The target is the bacterial crossover junction endodeoxyribonuclease RuvC.

Target sequence: MIILGIDPGTATTGFGVLKTDGKTEKYELIDWGWIKTDKDSLRENRLVTIHEEMLAILKKHKPDVLAIERLFFATNVKTAMAVSESLGVIRLAAAKQKIPVFDYAPMSIKLVVGGSGKADKILMKATVRKLLSIRAPNHKKTYFDDVCDALAVAICHHRRTVTGYTETSNTETQKTTKQKHVTRNHRKKNTETQNEITPKL

Starting nanobody, numbered sequentially along the chain: QVQLQESGGGLVQPGGSLRLSCAASGSTSSISFMGWYRQVPGKERELVATIDDFGYKIFADSARGRFTISRGNAKNTVYLQMNNLKPEDTAVYYCWSLDELLGDKETWGQGTQVTVSS

Every structure and every effect on binding described here is a computed prediction, not a measurement.

The first variant combines F59→Y in CDR2 with D104→S in CDR3, and it scores about level with the starting design, which remains the reference. Neither residue at position 59 holds a steady contact with RuvC. D104 lies against the target's A105 and M107 and hydrogen-bonds to the M107 backbone, whereas serine only grazes A105 and P106. New contacts elsewhere, including a salt bridge from binder E100 to target R70, may offset the loss.

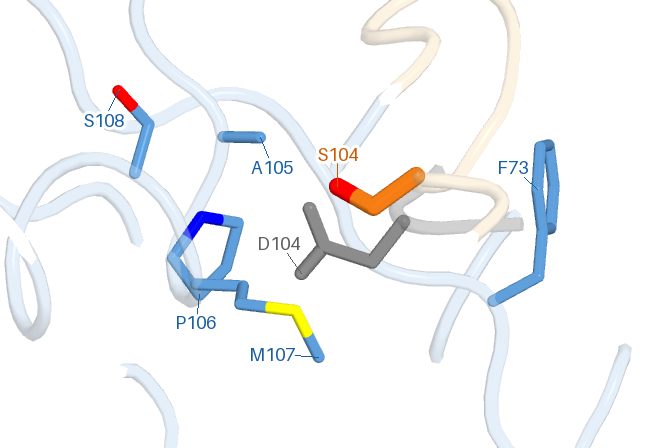
D104→S near target A105, P106 and M107, with the old side chain in gray, the new one in orange and target residues in blue. Each close-up shows one of several predicted models, with close polar atoms joined by dashes; a bond that most other predictions lack is treated as absent in the text.

I58→Q, in CDR2, scores above the reference and takes its place. Isoleucine offers only nonpolar contact with the target's L111 and V112. Glutamine still rests on L111, but also hydrogen-bonds to its backbone and reaches T166, which suggests that this edge of the hydrophobic patch rewards a polar tip. The nanobody settles differently too, bringing its F54 against target R160 and T161.

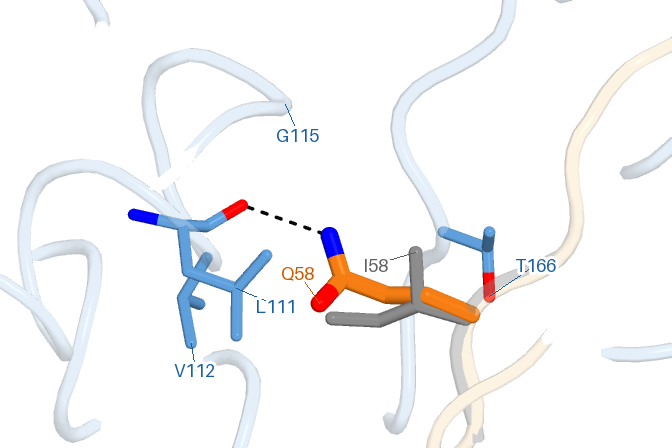
I58→Q among target L111, V112, G115 and T166, with the old binder laid onto the new pose.

Pairing G55→F in CDR2 with L98→G in CDR3 gives a variant that scores far below the reference. It has no reliable predicted placement, so there are no new contacts to inspect. G55 hardly meets the target's R184, while L98 sits against target M107. Added bulk at 55, lost hydrophobic contact at 98, or both could be responsible.

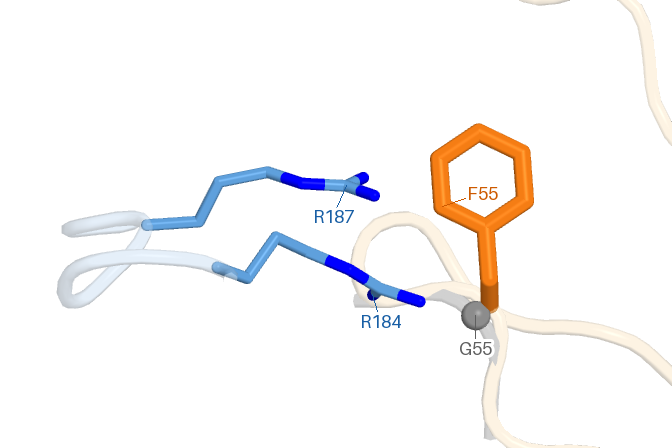
G55→F near target R184 and R187, with the variant laid onto the earlier design's pose.

With Y56→E in CDR2, the variant scores far below the reference, and its docking becomes uncertain. The tyrosine nestles among the target's V112, R159, R160 and G164 and hydrogen-bonds to the Y165 backbone. Glutamate might seem a natural partner for two arginines, but its charge probably cannot replace the broad surface of the ring.

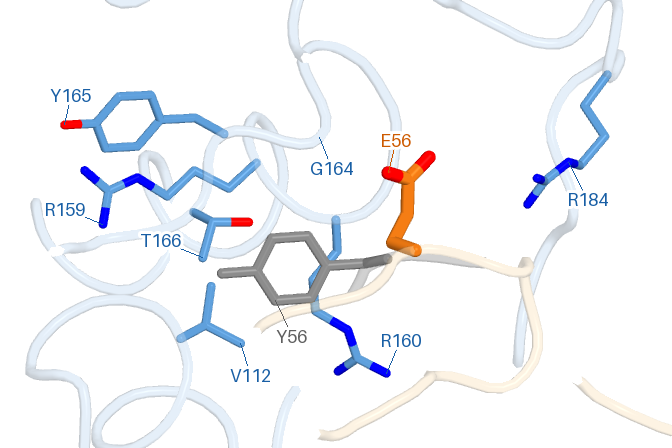
Y56→E beside target V112, R159, R160 and Y165, with the variant laid onto the earlier design's pose.

G55→V and G103→N together score above the reference, and both are carried forward. Each replaces a glycine that has almost no contact with RuvC. In CDR2, V55 now leans on the target's T161. In CDR3, N103 lies against target F72 and F73 and hydrogen-bonds to the F73 backbone. Both plausibly add useful contact, though their shares cannot be separated.

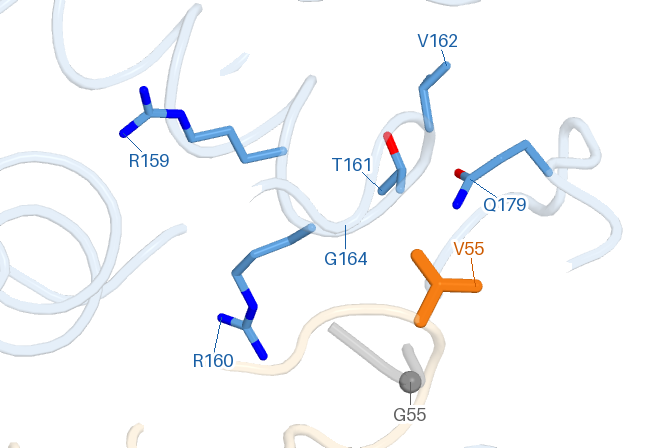
G55→V near target R160, T161 and V162, with the old binder laid onto the new pose.

Lengthening an acidic CDR2 side chain with D53→E makes no real difference to the score, so the reference stays. Aspartate forms a salt bridge with the target's R160, which glutamate only brushes. In the adjusted pose, binder F54 meets R160 and V55 makes a backbone hydrogen bond with it, perhaps compensating.

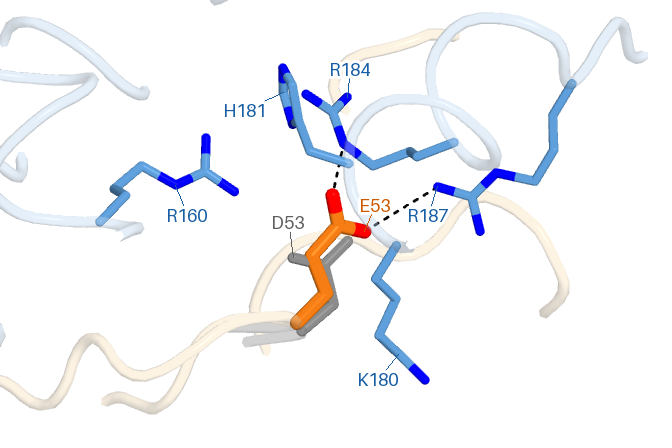
D53→E near target R160 and R184, with the old binder laid onto the new pose.

E100→F, in CDR3, scores far below the reference. The glutamate sits snugly against the target's A105 and S108, hydrogen-bonds to S108 and the A105 backbone, and forms a salt bridge with R160. A phenylalanine side chain can supply neither the charge nor the hydrogen bonds, which likely explains why no dependable complex emerges.

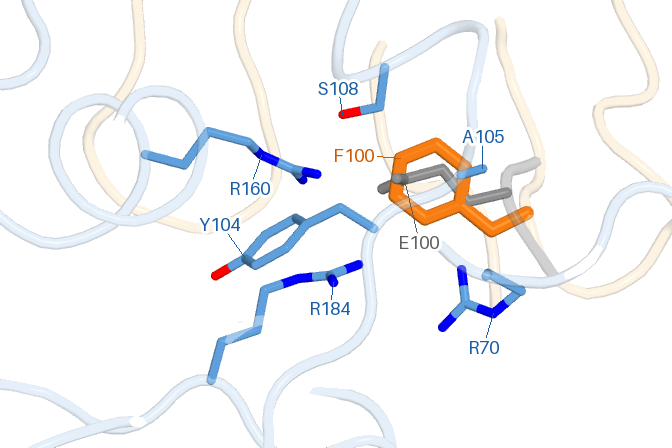
E100→F among target A105, S108 and R160, with the variant laid onto the earlier design's pose.

A variant carrying both V55→I and Y56→S scores far below the reference. I55 keeps the contact with target T161, adds G164 and makes a backbone hydrogen bond with R160. S56, however, retains only target R160 and G164, giving up the tyrosine's contacts with V112, R159, Y165 and T166. The missing ring is the likelier cause, given Y56→E, and new backbone hydrogen bonds elsewhere in CDR2 do not make up the deficit.

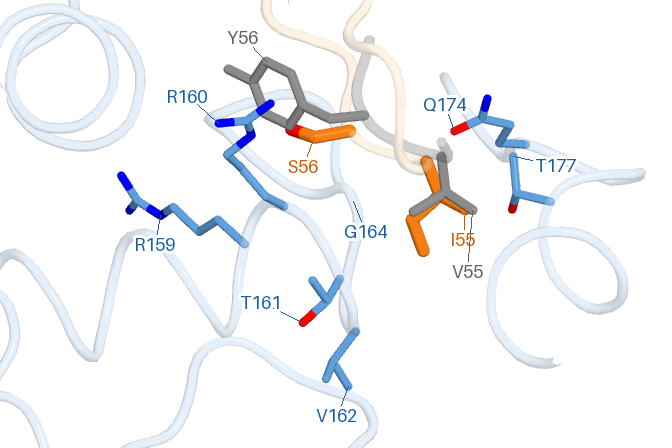
V55→I and Y56→S near target R159, R160, T161 and G164.

After D104→L, the design scores far below the reference. Leucine touches the target's F72, A105 and M107, but the aspartate's hydrogen bond to the M107 backbone is gone, as is the one from neighboring binder N103 to target F73. Serine was tolerated here earlier, in another background, without the M107 bond. The trouble may therefore be a bulky, nonpolar side chain unsettling the loop.

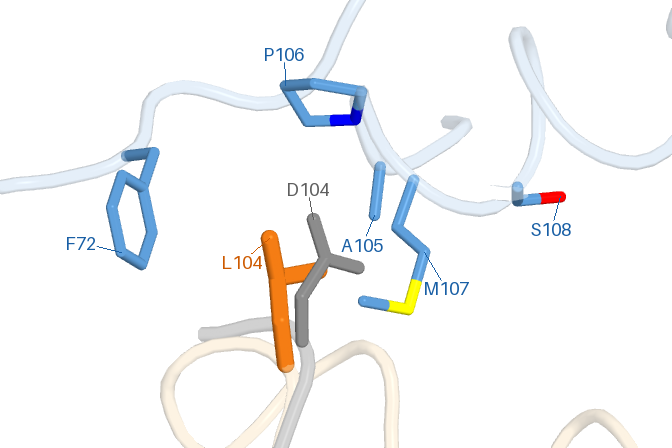
D104→L beside target F72, A105 and M107.

The CDR1 mutation S32→Q scores on a par with the reference and is not kept. Both serine and glutamine only skim the target's R160, so the extra length finds no partner. A salt bridge appears between binder E100 and target R70, without a clear benefit.

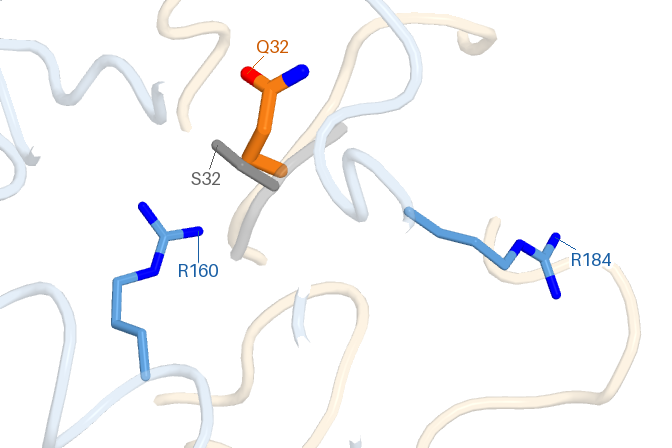
S32→Q near target R160 and R184.

Restoring isoleucine with Q58→I scores below the reference. By this stage Q58 hydrogen-bonds to the backbone of target G115 and rests against T166. Isoleucine trades these for contact with L111, while binder F33 loses target S108 and binder V55 loses T161. Glutamine has now outscored isoleucine in two backgrounds, supporting a preference for a side chain that can bond to the target's backbone.

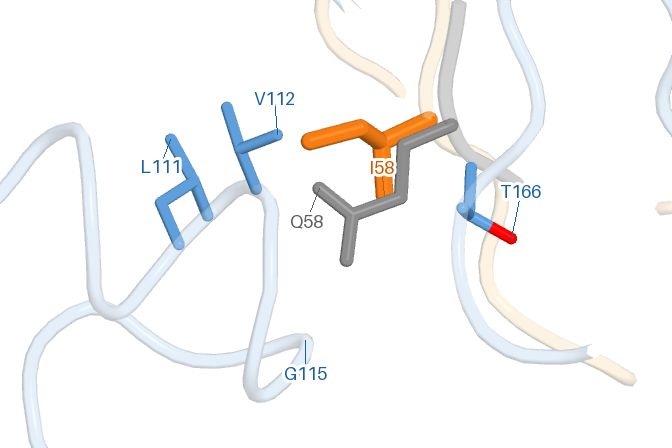
Q58→I among target L111, V112, G115 and T166.

V55→Y, combined with L101→T in CDR3, scores below the reference. Tyrosine gives up valine's contact with the target's T161 and finds no lasting replacement. At 101, threonine stays on the fringe of target R70, just as leucine does. The contacts point toward position 55, though the pairing leaves that unproven.

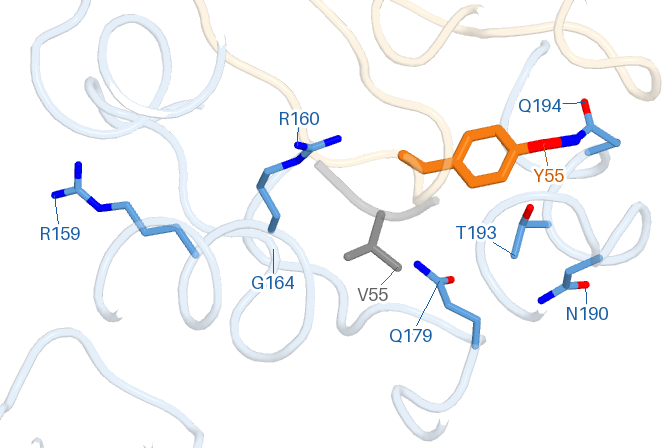
V55→Y near target R159, R160 and G164.

With E100→M, the design scores far below the reference and cannot be placed convincingly on RuvC. Methionine is flexible and close to glutamate in size, but it cannot reproduce the salt bridge to target R160 or the hydrogen bonds to A105 and S108. Alongside E100→F, this suggests that the site needs the carboxylate's chemistry and that filling the space is not enough.

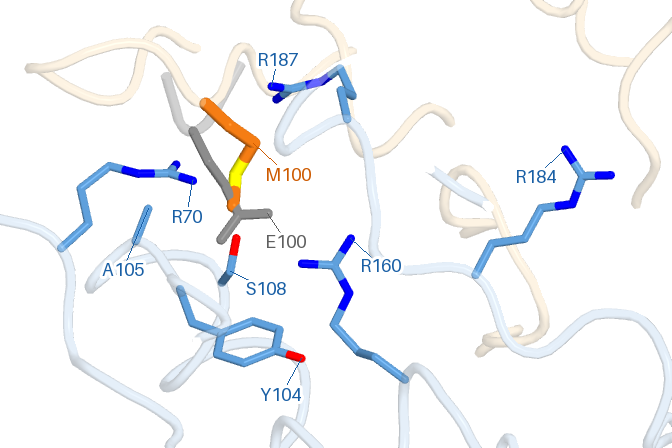
E100→M among target A105, S108 and R160.

The double mutation Y56→D and L98→Y scores far below the reference, again without a trustworthy complex. It removes the ring that spans the target's V112 and R159 through T166, and puts a larger side chain where leucine meets target M107. Losing Y56 could be enough, judging from Y56→E, so little can be concluded about tyrosine at 98.

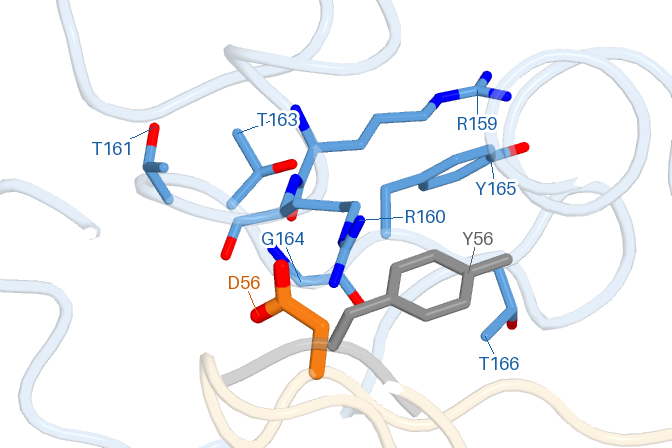
Y56→D near target R159, R160, G164 and Y165, with the variant laid onto the earlier design's pose.

L101→D scores above the reference and replaces it. Leucine makes only glancing contact with the target's R70, whereas aspartate forms a salt bridge with it. Next door, binder E100 gains a backbone hydrogen bond to the same arginine. Neutral threonine also failed to engage R70, so the negative charge is probably what helps.

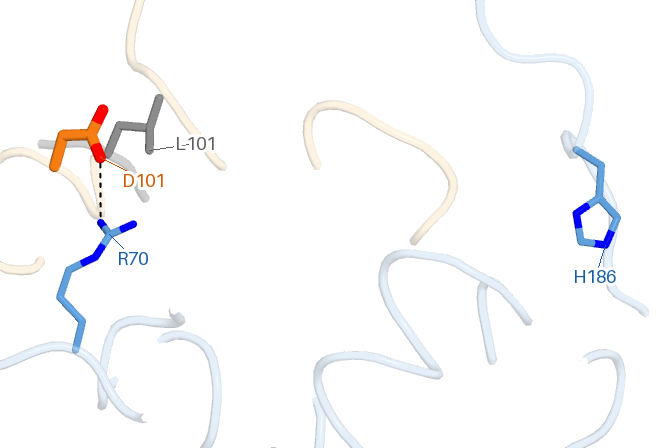
L101→D near target R70 and H186.

This design is the best overall. It carries G55→V, I58→Q, L101→D and G103→N and scores far above the start, although its predicted interface is only moderately confident.

Final nanobody: QVQLQESGGGLVQPGGSLRLSCAASGSTSSISFMGWYRQVPGKERELVATIDDFVYKQFADSARGRFTISRGNAKNTVYLQMNNLKPEDTAVYYCWSLDEDLNDKETWGQGTQVTVSS

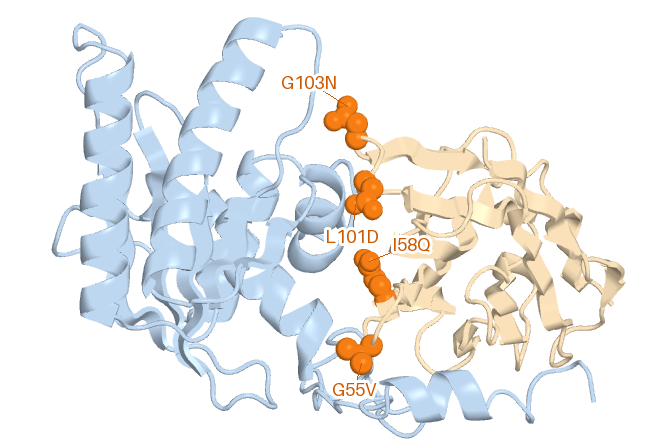
The final complex, with the target in pale blue, the binder in pale orange and side chains that differ from the start as orange spheres.

The predictions favor a binder that keeps an aromatic ring at 56, spread across the target's V112, R159, R160 and Y165, and a glutamate at 100, linking target A105, S108 and R160. Binder D52 and D53 also pair with R160, though glutamate is tolerated at 53. Binder F33, W96 and L98 cover the hydrophobic patch around target M107 and L111, but none was tested alone.

Around this core, the modelled gains come with side chains that match nearby partners: glutamine at 58 for the target's backbone at L111 or G115, and aspartate at 101 for target R70. Valine at 55, against target T161, and asparagine at 103, against F72 and F73, are favored as a pair. Position 104 appears to suit a small polar residue, while the changes tried at 32 and 59 show little effect.

The predictions argue against small or acidic replacements for Y56, nonpolar replacements for E100 and leucine at 104. Large aromatics at 55 also look unpromising, though they were only tried alongside other mutations.